Substitutions in a minibinder against an alginate lyase family protein

The starting design is an 84-residue minibinder: MEELKIKFEDLLALGLSKDGAIYLFVGLVYFFARYADDDEDFEEAVEEFEEDAREYFGSEEEYEEFKRRLRRRFEEAKREWRRR

Its target is an alginate lyase family protein from Burkholderia: MLPVREGIRDISPDGSLAREVKRGDRALHYHTFALLPLVFAAELVQRRNIDLYRENDGAIGRLANLVIDAVEDPASFRKITPIRQDPFPWTFRDELSWVEPYYARFHDRRLPAIIAPRRPFSEWRLGGDVTAAWGTPLP

Predicted complex (target, then binder):
Amino acid sequence: MLPVREGIRDISPDGSLAREVKRGDRALHYHTFALLPLVFAAELVQRRNIDLYRENDGAIGRLANLVIDAVEDPASFRKITPIRQDPFPWTFRDELSWVEPYYARFHDRRLPAIIAPRRPFSEWRLGGDVTAAWGTPLP
Amino acid sequence: MEELKIKFEDLLALGLSKDGAIYLFVGLVYFFARYADDDEDFEEAVEEFEEDAREYFGSEEEYEEFKRRLRRRFEEAKREWRRR
């Protein structure tokens, strides 16, 4: 059994993960990366009527908002750490793959502009073409 | 609070290939490993995942190869995990 709920409980009110803030100039990278298991686990258990997106006062959404804000404006991450982050990872594009199922579920209006230039999302750690498996039409 | 079990069939139902299911499952284990004291916490999860997958392979040979690939990927992820 996986400790998914422990991961959700670790998300702070500001959306950050204290363990990942300790990564210094890689902190933003690891906050982005953490959403992969969280969002995909949340989608998998929906089939069992378990809504992880509601747990810990919507913690997954808080982390998602933090990351989305940083994708739109990397300077926004200074509220979490004063350390300049490595160039936000258009070189790690597929680590944003969680946006496909997230958009399909919530239709967050910020996400089409993030998704469109980066499709297809292909994440080898997730076995291939995430856009084909999870993507929805963009407005 | 009930612990969550990730089932092989759920991954296939979402359109993942069998290889994709291996990678997503191991990725999930890897990310949640920070809450475990040692690798024994994951051995049971891997065994359950293997048992769930049994009926989706047409031959014993294909199933045994799947198990070998799953275990190999798990060992690779452990090494990557320890370097983080």

The binder's opening loop lies along the target's N-terminus, and its first helix meets target L44, R47 and R48. Its second helix crosses a hydrophobic patch around target P37 and F40, reaching the charged target residues D10, R19 and E20. All structures and binding outcomes here are computed, not measured. Each design is compared with the parent sequence, the best so far, from which it is made.

1. Q: Binder D19 has no lasting contact, and G20 grazes target L126 and G127. Estimate whether D19→L/G20→F improves, impairs or maintains binding.
A: Likely impairs, severely. No reliable bound arrangement emerges. Phenylalanine may not fit beside this target loop, though neither substitution is tested alone.

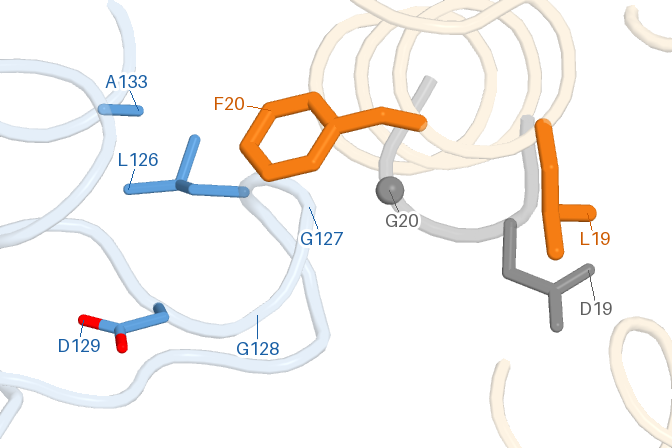
D19→L/G20→F near target L126 and G127, with old side chains gray, new ones orange and target residues blue. Only one of the repeated predictions is pictured each time, with dashes for its possible hydrogen bonds; the discussion ignores those that don't recur across predictions.

2. Q: Binder L11, in the first helix, rests on target L44. Would the L11→F variant bind better or worse than the parent sequence?
A: Better, by prediction, and it is carried forward. F11 still meets L44, and binder Y23 gains target G127. The larger ring probably covers this nonpolar surface more fully.

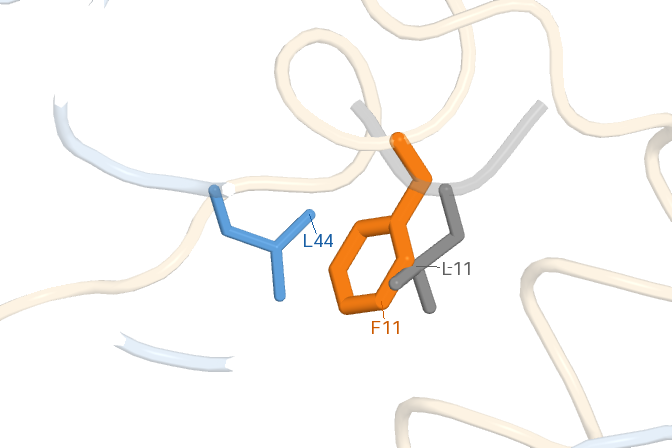
L11→F beside target L44.

3. Q: In the second helix, binder L28 touches target P37, F32 nestles among target L2, P3, V4, P37 and L38, and Y35 meets target R19. True or false: L28→R/F32→M/Y35→Q would cost some binding.
A: True; the predicted loss is large, and the binder cannot be placed reliably. Burying arginine's charge and removing aromatic rings could both contribute.

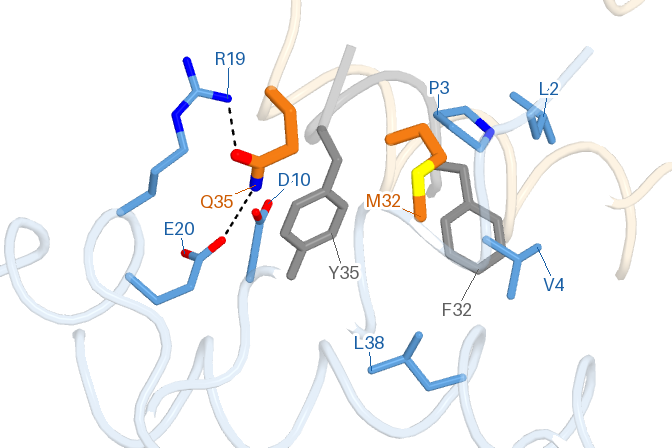
F32→M/Y35→Q with target L2, P3, V4, R19 and L38.

4. Q: Binder L24 lies against target F40, L44 and L126, two turns from binder F32 and its hydrophobic pocket. Estimate how L24→G/F32→L affects binding.
A: Likely improves, and both are carried forward. G24 only skims the target, and L32 loses target L38, but binder F11 and L16 now reach target F40. Less bulk may let them settle closer.

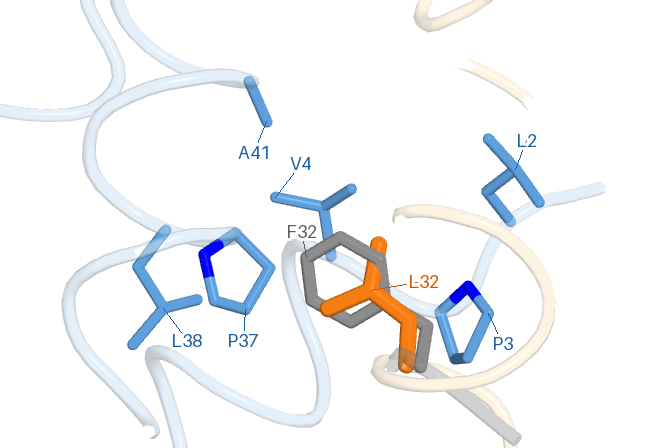
F32→L among target L2, P3, V4, P37 and L38.

5. Q: Binder E9, in the first helix, forms salt bridges with target R47 and R48. Would E9→A bind better or worse?
A: Worse than the parent sequence, as modelled. Alanine makes no stable contact, suggesting that charge pairing with these arginines matters.

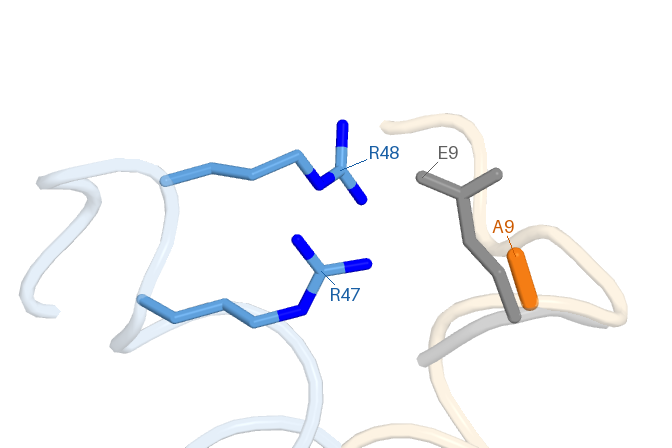
E9→A beside target R47 and R48.

6. Q: Binder Y35 leans on target G7 and R19. True or false: Y35→H would weaken binding.
A: True, a loss is predicted. H35 makes a backbone hydrogen bond to R19, but binder R34 loses its salt bridge with target E20. The smaller ring probably fills the site less well.

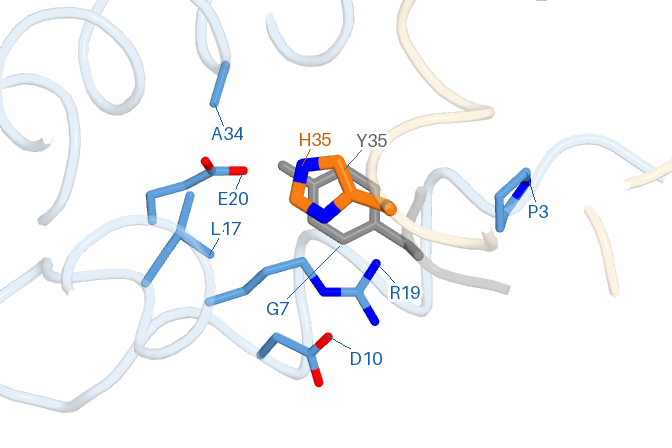
Y35→H near target G7, R19 and E20.

7. Q: Binder L4, in the opening loop, tucks against target V4, R5, V45, I50 and L52, while Y35 meets target G7 and R19. Estimate the effect of L4→D/Y35→A.
A: Likely impairs binding. D4 touches target M1 and pairs with target R5, while A35 has no steady partner. The new salt bridge apparently cannot repay the lost packing.

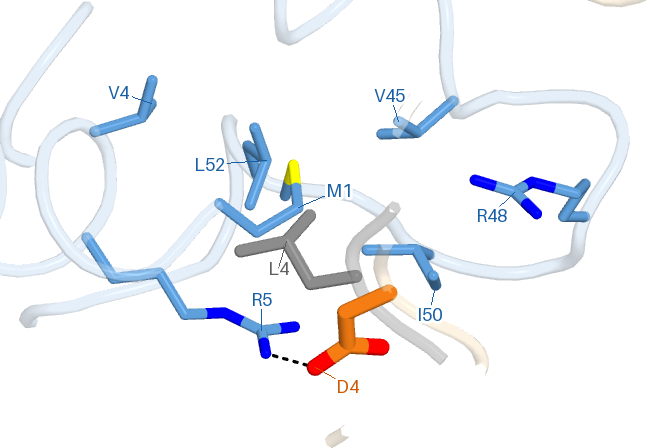
L4→D with target M1, V4, R5, V45, I50 and L52.

8. Q: Binder K5 touches target M1, F11 covers target F40 and L44, and loop residue L16 meets target F40 and G127. Would K5→E/F11→V/L16→Q bind better or worse?
A: Far worse, by prediction. E5 makes a backbone hydrogen bond to target R48 and V11 keeps both partners, but Q16 leaves F40. Thinner hydrophobic cover is one plausible cause.

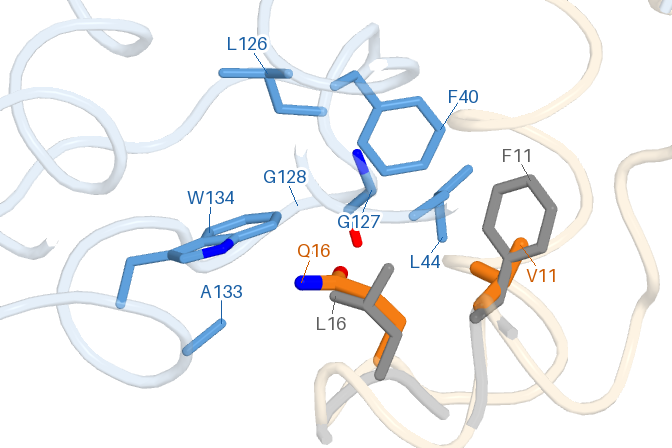
F11→V/L16→Q near target F40, L44 and G127.

9. Q: Binder L32 contacts target L2, P3, V4 and P37. True or false: L32→F would cost some binding.
A: False; it gains predicted binding and joins the parent sequence. F32 trades target L2 for L38, seemingly filling the pocket better, and binder Y35 hydrogen-bonds to target D10. This points to L24→G as the helpful part of design 4.

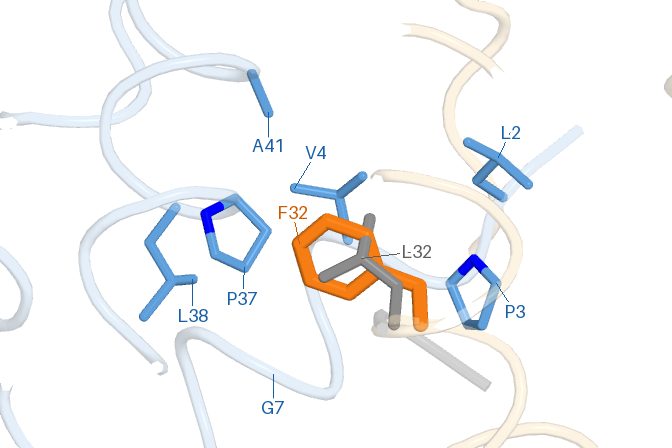
L32→F among target P3, V4, P37 and L38.

10. Q: Binder D10 touches target L44 and pairs with target R47 and R48, F31 covers target A34 and P37, and R73 rests on target W124. Estimate the effect of D10→T/F31→M/R73→D.
A: Likely impairs binding greatly. No convincing complex forms in the prediction. Losing salt bridges and packing together may explain this, but the blame cannot be divided.

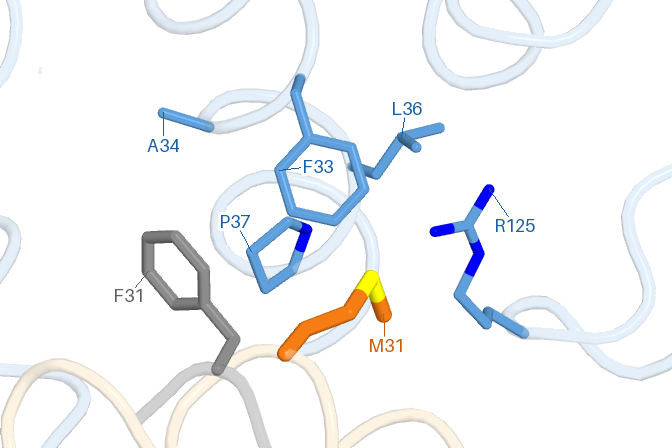
F31→M near target F33, A34 and P37.

11. Q: Binder L4 meets target V4, V45 and L52 and hydrogen-bonds to the backbone of target L2. Binder L14 touches target E43, L44 and W134, and F42, in the third helix, touches target L2 and P3. Would L4→V/L14→A/F42→I bind better or worse?
A: Better, as computed, and all three are kept. Binder V4 sits against target V4, R5 and L52, while A14 and I42 make only glancing contact. Binder F32 gains target A41, and binder A45 gains target L2. Together, the smaller side chains may allow closer seating.

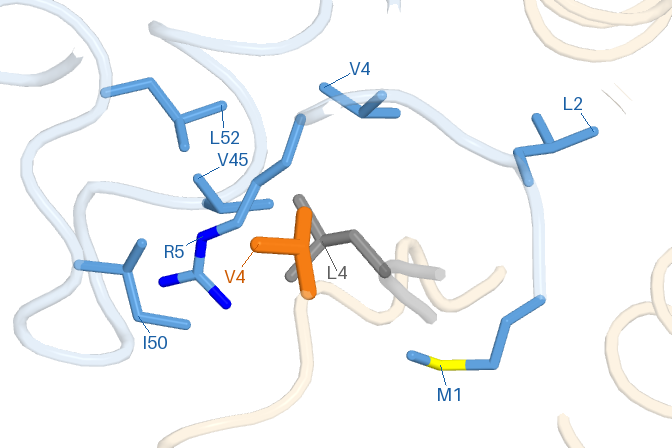
L4→V with target V4, R5, V45 and L52.

12. Q: Binder A14 brushes target L44, A133 and W134, and G20 brushes target G127. True or false: A14→Q/G20→A would weaken binding.
A: False; predicted binding is about the same, so the parent sequence stays. Q14 reaches W134 and A20 meets G127, perhaps offset by binder I6 leaving L44 and binder L16 leaving G127.

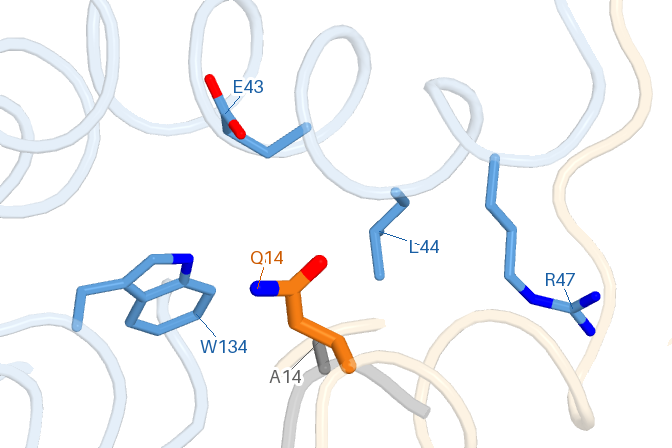
A14→Q near target L44 and W134.

13. Q: Binder K7, in the opening loop, lies against the similarly charged target R48, and F25, in the second helix, grazes target L2. Estimate the effect of K7→Q/F25→D.
A: Likely impairs binding heavily. Q7 hardly reaches R48, D25 has no lasting contact, and binder F32 loses target A41. These changes scarcely explain so large a drop; aspartate might disturb the binder's own fold.

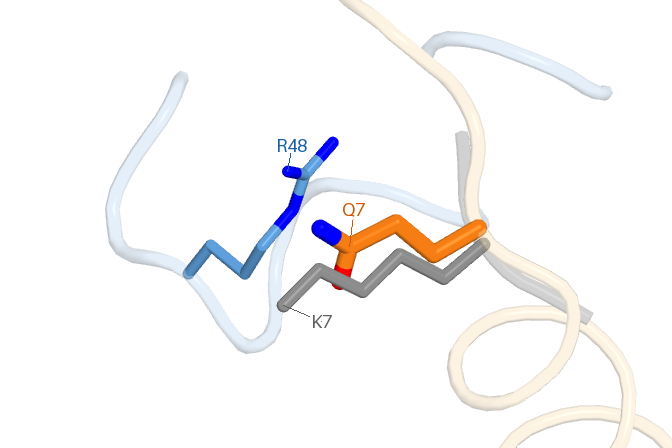
K7→Q beside target R48.

14. Q: Binder K7 adjoins target R48, Y35 lies on target P3, E6 and G7 and hydrogen-bonds to target D10, and the terminal R84 has no steady partner. Would K7→E/Y35→K/R84→I bind better or worse?
A: Worse, by prediction. E7 forms a salt bridge with R48, K35 pairs with target E6 and D10, and I84 touches target F33. Losing the tyrosine ring may outweigh these gains.

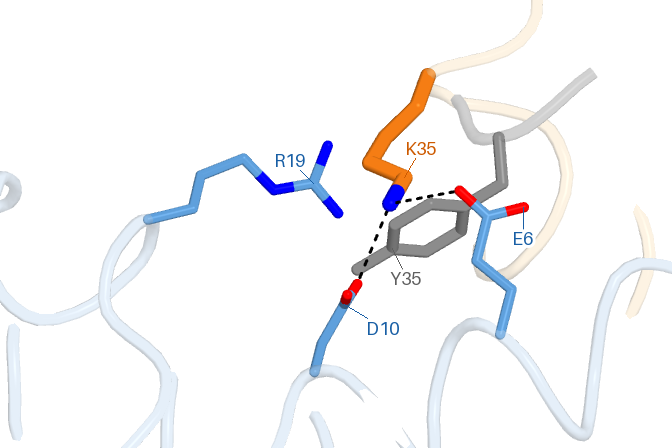
Y35→K near target E6, D10 and R19, with the old binder laid onto the new pose.

15. Q: Binder V4 contacts target V4, R5 and L52. True or false: V4→I would cost some binding.
A: False; modelled binding is retained, and the parent sequence stays. I4 adds target I50 and a backbone hydrogen bond with target L2. Either branched side chain seems to suffice.

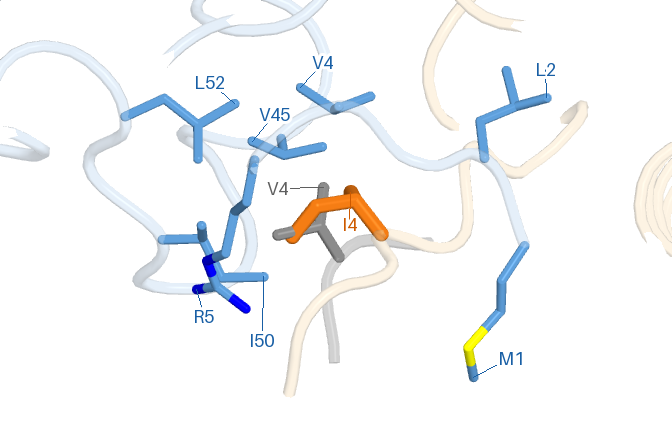
V4→I with target L2, V4, R5, I50 and L52.

16. Q: Binder K5, in the opening loop, rests on target M1. Estimate the effect of K5→L.
A: Likely maintains binding, leaving the parent sequence unchanged. L5 keeps M1 and adds a backbone hydrogen bond to target R48. Lysine's charge appears dispensable here.

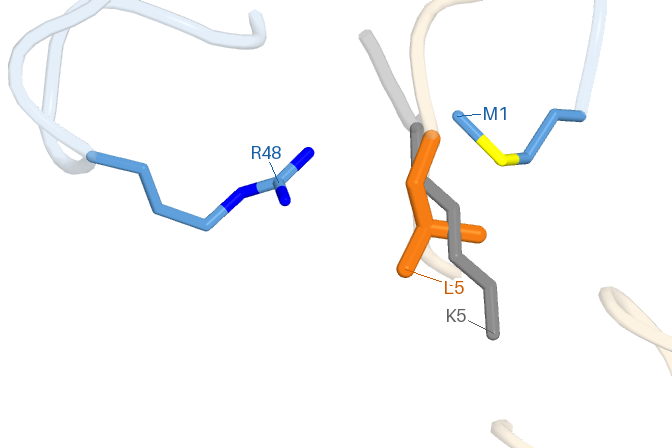
K5→L near target M1 and R48.

The best overall is design 11, predicted to bind far better than the start. It carries L4→V/L11→F/L14→A/L24→G/F42→I: MEEVKIKFEDFLAAGLSKDGAIYGFVGLVYFFARYADDDEDIEEAVEEFEEDAREYFGSEEEYEEFKRRLRRRFEEAKREWRRR

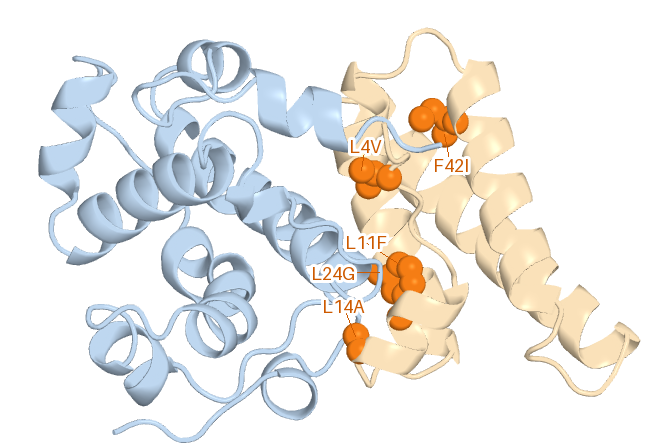
The final complex, with the target pale blue, the binder pale orange and side chains that differ from the start as orange spheres.

The predictions favor a hydrophobic binder face with polar edges. Phenylalanine suits binder position 11, over target F40 and L44, and position 32, between the target's N-terminus and its P37 and L38. Valine or isoleucine serves at position 4, and binder L16, L28 and F31 complete the nonpolar surface. At the edges, the favored designs keep binder Y35 beside target G7 and D10, and acidic residues at binder positions 9 and 10 facing target R47 and R48.

The predictions also favor glycine over leucine at binder position 24 and, as a group, smaller side chains at 4, 14 and 42. They argue against removing the acid at 9 or the tyrosine at 35. Judging only from combined substitutions, they also disfavor bulk at 20 and charge at 4, 25 or 28, and new salt bridges do not appear to make up for lost packing.